Researcher: The target is an ImmA/IrrE family metallo-endopeptidase from Arthrobacter.

Target sequence: MKLDKIAADLGVSVREGPVPTGWWGAYDWRDHSITLVPGLAPIQYKHVFAHELGHAFYRHVGTSHRMEEQASIWAAHQLIDTPAFLEAAFGADTHIGIAAILEVMPADVETYLGSMDDRIFEQLMEVMSTIKSC

Starting minibinder: SELNRFLLSLIKLFMRRNEITGRSTEEPLEYLEKMGIEVIGEEDGDYIFRMPELTDEQIEEILDFLREMLRR

The two are predicted to dock like this:
Amino acid sequence: MKLDKIAADLGVSVREGPVPTGWWGAYDWRDHSITLVPGLAPIQYKHVFAHELGHAFYRHVGTSHRMEEQASIWAAHQLIDTPAFLEAAFGADTHIGIAAILEVMPADVETYLGSMDDRIFEQLMEVMSTIKSC
Amino acid sequence: SELNRFLLSLIKLFMRRNEITGRSTEEPLEYLEKMGIEVIGEEDGDYIFRMPELTDEQIEEILDFLREMLRR
């Protein structure tokens, strides 16, 4: 899986185990490790793992709203690639429908939407103009 | 039609992105109402629109408006 390769490249260790109440995963900067709760569904697992990898990528120390936001944006862009998003937008008319096609959580699509370059949105409009011409 | 369905998807994504990024939703909604695209509800943070039968020219006009709004 792509995320496992990223973890190896970052030198971050990954295990399953308990995390603070209300969390599904945690990054510990002290030993550069990620802990994920056991029993996550595949889509939830990807979501949580990618988020914690975002903390590892940035080497975040402690917690803050800004750091959580950075990790979420990084994760969404690892889970969603632009060509796949553009194709999914043809097949669905809601972010929930797009998430189903991409096999990610709806929150990942929302984060992707809010953080993507305006030029990517312009690509969707250009595709529409091309279809109209045909 | 396929074209109207894709335009609807694009409009919904545009509105959703504006909400997420704190951009105006009021101005594009007012424009869409003038074009006959009526808001009839809201579900899971997405607008539900009543889409009229649009000509190719009307579709292009709407796309031009959305492009202009993106560039602000």

Modeller: All structures and outcomes here are computed predictions, not measurements.

Researcher: What does F to V at position 6, in the binder's first helix, do?

Modeller: It scores above the start and becomes the running best. Phenylalanine touches target F90 and M128, while valine keeps only M128. The ring seems dispensable, though the contacts don't explain the gain.

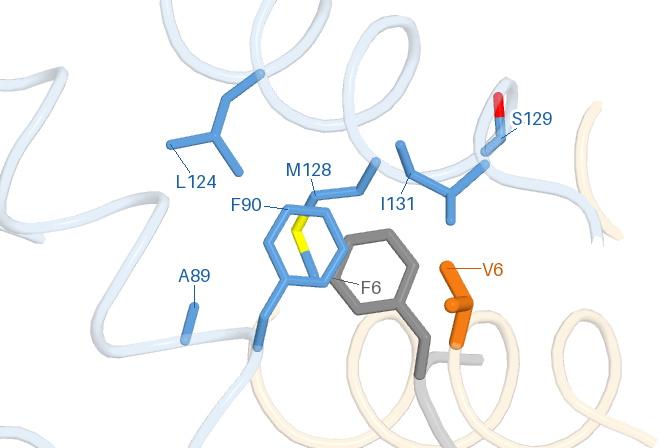
F to V at position 6 near target F90 and M128, with the old side chain gray, the new orange and target residues blue. Dashes in these pictures mark polar contacts in a single prediction; the text follows the consensus of the predictions, so the two can differ.

Researcher: And R to N at position 17, with L to F at 70 in the third helix?

Modeller: A large predicted loss. R17 hydrogen-bonds to the backbone of target L113 and M116 and forms a salt bridge with D118. Short, neutral asparagine keeps only the L113 bond. F70 leaves target E122 for M116, D117 and D118, and the binder shifts. Either replacement could be responsible.

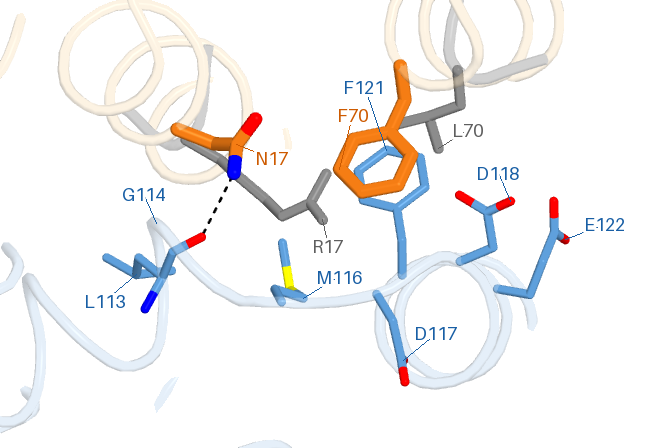
R to N at position 17 and L to F at 70, near target L113, D118 and F121.

Researcher: What about L to Y at position 63 and L to R at 70?

Modeller: That candidate scores far below the running best. Y63, in the third helix, adds contact with target K132, and R70 pairs with target D118 while still touching F121 and E122. Giving up two nonpolar leucines may cost more than these additions return.

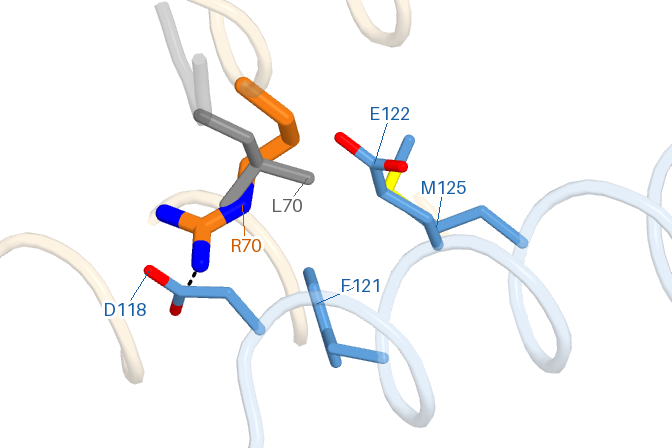
L to R at position 70, near target D118, F121 and E122.

Researcher: Suppose R to N at position 17 comes with L to K at 70?

Modeller: The pair is predicted to be very damaging. No reliable bound arrangement emerges, so there are no new contacts to compare.

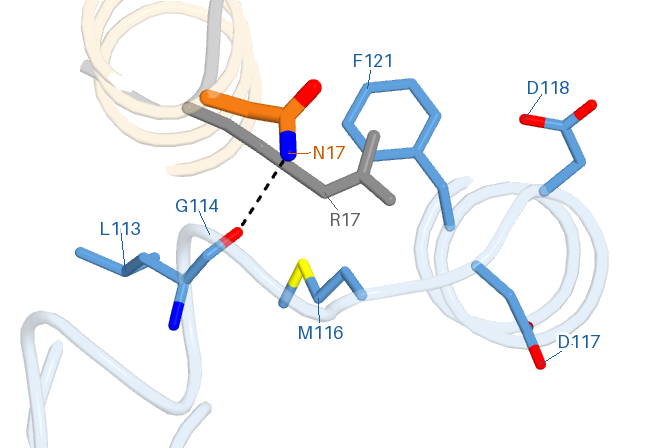
R to N at position 17, near target L113, M116 and D118.

Researcher: How does E to L at position 2 fare?

Modeller: It brings a large predicted loss. Glutamate, at the start of the first helix, touches target S133, whereas leucine finds no lasting partner. This end may suit a polar residue, but one lost contact hardly explains such a drop.

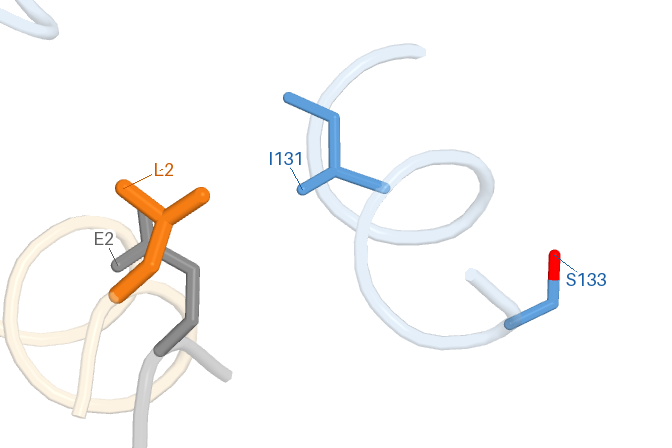
E to L at position 2, near target I131 and S133.

Researcher: And D to M at position 44, with R to E at 71?

Modeller: This scores below the running best. Loop position 44 touches target I96 either way. Near the binder's end, R71's salt bridge with target E122 gives way to two neighbouring negative charges. Repulsion is a plausible cause, though it isn't isolated.

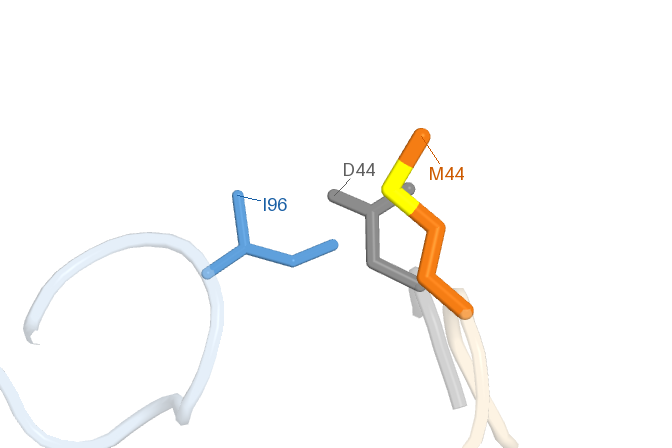
D to M at position 44, beside target I96.

Researcher: What happens with V to Q at position 6 and R to Y at 16?

Modeller: A predicted gain, and both enter the running best. Glutamine reaches target F90 as well as M128. In the same helix, R16's salt bridge with target E110 is exchanged for tyrosine's hydrogen bonds to E110 and H95, plus contact with H95 and L113. A ring bearing a hydroxyl seems suited to that mixed surface, but either replacement may contribute.

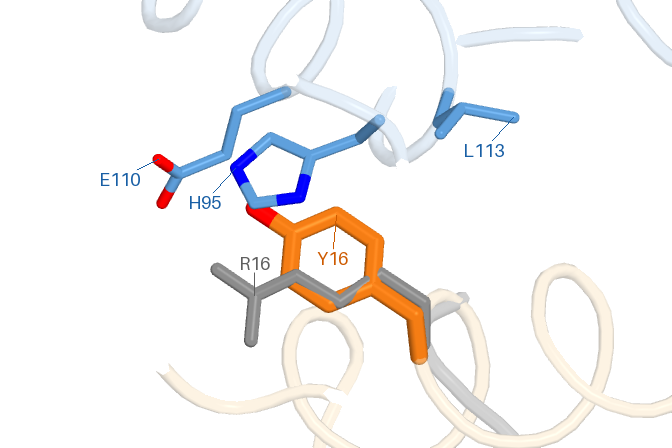
R to Y at position 16, near target H95, E110 and L113.

Researcher: What about F to I at position 14?

Modeller: It scores far below the running best. From the first helix, phenylalanine spans target F121 and M125, but isoleucine reaches only F121. Binder R17 also loses both hydrogen bonds to the target backbone, suggesting that the ring helps seat this stretch.

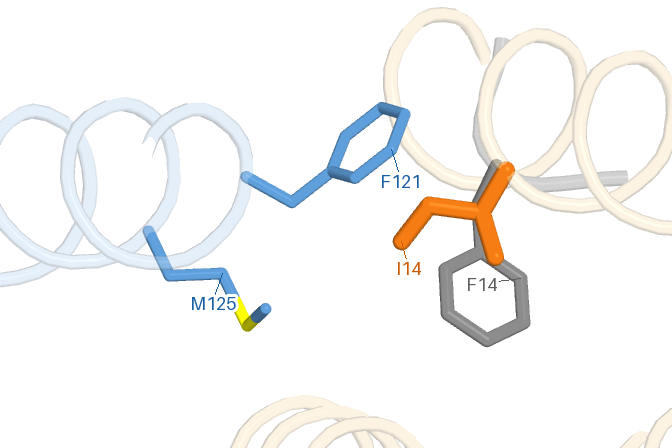
F to I at position 14, beside target F121 and M125.

Researcher: And K to H at position 12, with L to W at 66?

Modeller: Together they are predicted to be strongly damaging. H12 stays against target D93 and adds a backbone hydrogen bond, but largely lacks lysine's charge. W66, in the third helix, still touches target M125. Binder L3 and Q6 lose target M128, so tryptophan's bulk may disturb the fit, although the effects can't be separated.

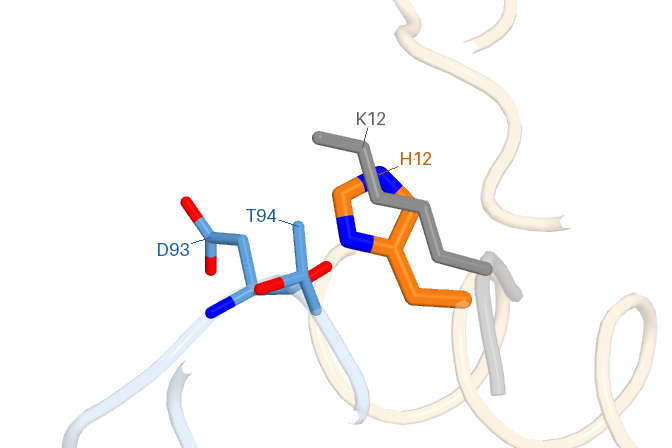
K to H at position 12, near target D93 and T94.

Researcher: How about L to F at position 66 alone?

Modeller: It is predicted to be tolerated, scoring about level, and L66 stays. Phenylalanine only grazes target M125, which leucine rests against. Contacts come and go elsewhere, with no net benefit.

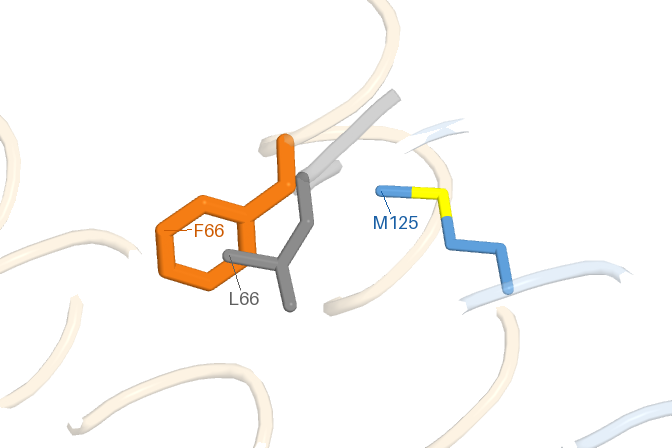
L to F at position 66, beside target M125.

Researcher: What of L to F at position 7, with R to N at 17?

Modeller: The predicted loss is large. L7 normally meets target M128, and R17 grips target L113, M116 and D118, but this candidate cannot be placed with any certainty. All three candidates carrying N17 fall steeply, casting suspicion on it, although each has a second replacement.

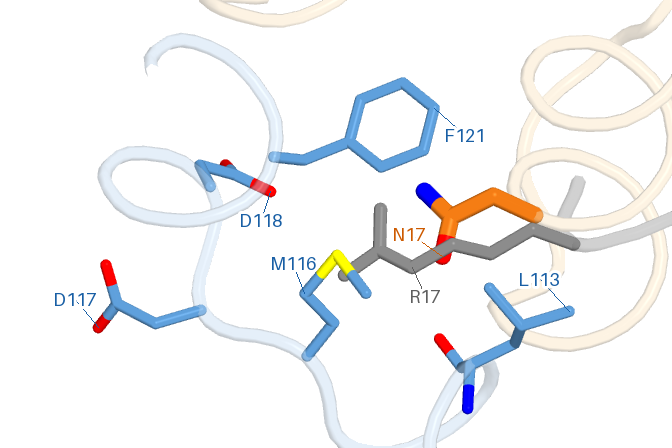
R to N at position 17, near target L113, M116, D118 and F121.

Researcher: And S to N at position 9, with D to Y at 46?

Modeller: The pair is predicted to be advantageous and joins the running best. Serine only brushes the target's loop at A92 and D93, while asparagine touches both and hydrogen-bonds to the A92 backbone. On the binder's second strand, D46 touches target T94, and tyrosine adds contact with H95 and hydrogen bonds to its backbone and side chain. Both longer side chains plausibly help by reaching polar partners.

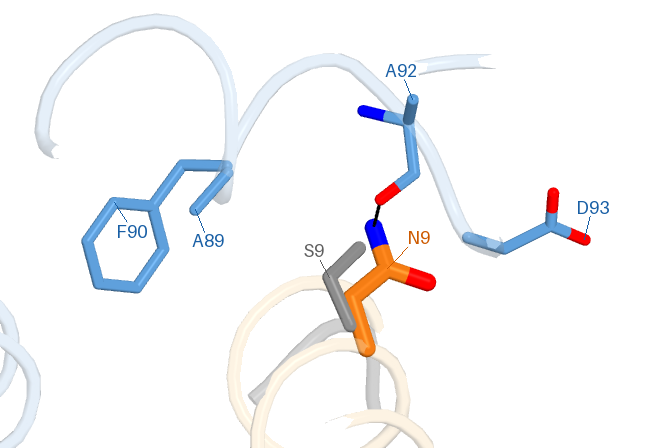
S to N at position 9, near target A92 and D93.

Researcher: What do T to I at position 21 and D to N at 56 do?

Modeller: The candidate scores about even with the running best and isn't kept. Position 21, late in the first helix, still meets target G114, and position 56, in the third, still meets target K132. Neither finds a new partner.

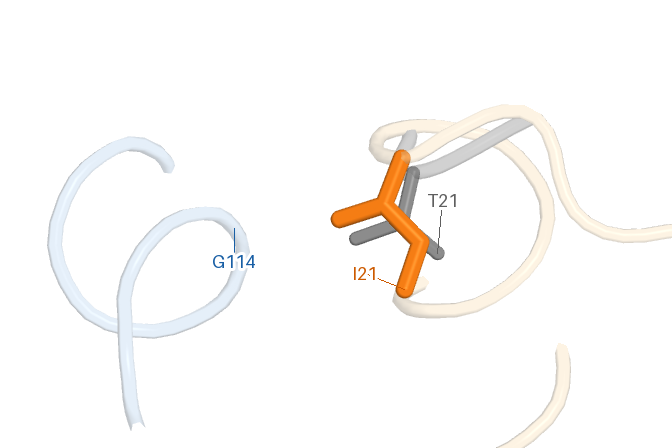
T to I at position 21, beside target G114.

Researcher: And L to I at position 3, with T to I at 21?

Modeller: There is no clear predicted change, so the running best stands. I3 adds target I131 to leucine's contacts with M128 and K132, and I21 stays by target G114. The extra nonpolar contact brings no evident reward.

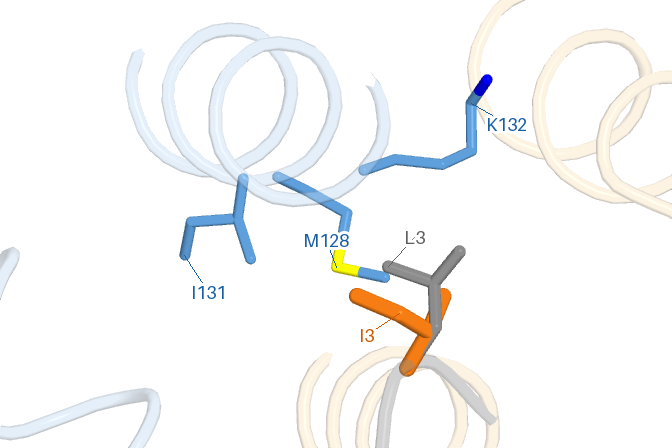
L to I at position 3, near target M128, I131 and K132.

Researcher: What about N to R at position 9 and L to A at 10?

Modeller: They score far below the running best. Arginine trades the backbone hydrogen bond to target A92 for one to F90. L10 lies against target L124, M125 and M128, and alanine loses L124. It may leave a hollow in this hydrophobic patch, though R9 could share the cost.

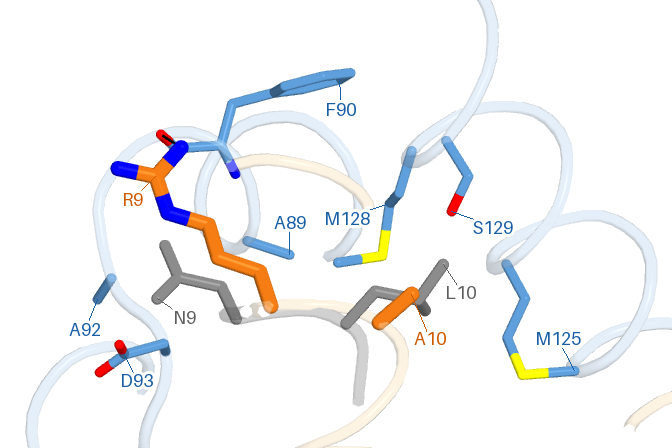
N to R at position 9 and L to A at 10, near target F90, A92, M125 and M128.

Researcher: How do L to F at position 7 and D to N at 56 fare?

Modeller: They are predicted to be tolerated, with no gain, and aren't carried forward. F7 meets target M128 more fully than leucine now does, and N56 adds a hydrogen bond to the backbone of target K132. Since F7 is acceptable here, N17 looks the likelier cause of their earlier joint loss.

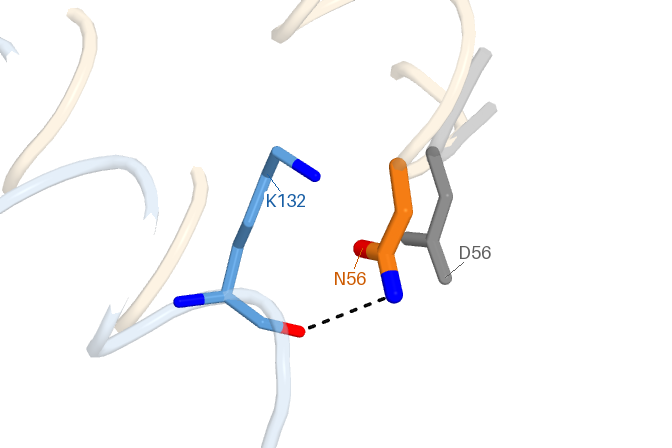
D to N at position 56, beside target K132.

Researcher: And Q to G at position 6, with L to A at 13?

Modeller: That gives a large predicted loss. Q6's contacts with target F90, M128 and I131 fade to slight ones at most, and glycine can loosen a helix. L13 reaches target I98, L113 and F121, but alanine keeps only F121. Lost packing at either position could explain it.

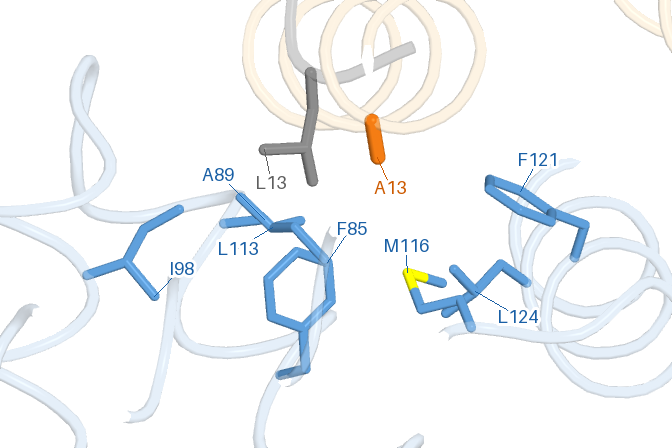
L to A at position 13, near target I98, L113 and F121.

Researcher: Which design comes out best overall?

Modeller: The one carrying Q6, N9, Y16 and Y46. It scores far above the start, with a confidently predicted interface.

Final sequence: SELNRQLLNLIKLFMYRNEITGRSTEEPLEYLEKMGIEVIGEEDGYYIFRMPELTDEQIEEILDFLREMLRR

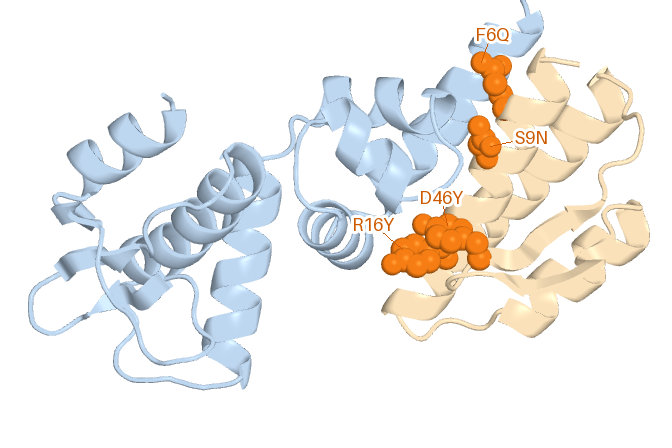
The final complex, with the target pale blue, the binder pale orange and side chains that differ from the start as orange spheres.

Researcher: What does this target want from a binder?

Modeller: The predictions favor substantial hydrophobic side chains at binder positions 10, 13, 14 and 70, covering target L113, F121, L124 and M125, with the most direct evidence for F14. They favor R17 reaching the target's backbone and D118, and R71 facing target E122. Around the target stretch from A92 to H95, and at E110, they favor hydrogen-bonding residues such as binder N9, Y16 and Y46, though these gains come from paired replacements. Position 6 accepts valine or glutamine, while 3, 7, 21 and 56 allow some variation.

The predictions argue against shrinking the hydrophobic core, shortening R17, putting a charge at 70 or an acid at 71, and placing leucine at 2. Extra contacts alone do not guarantee a predicted gain.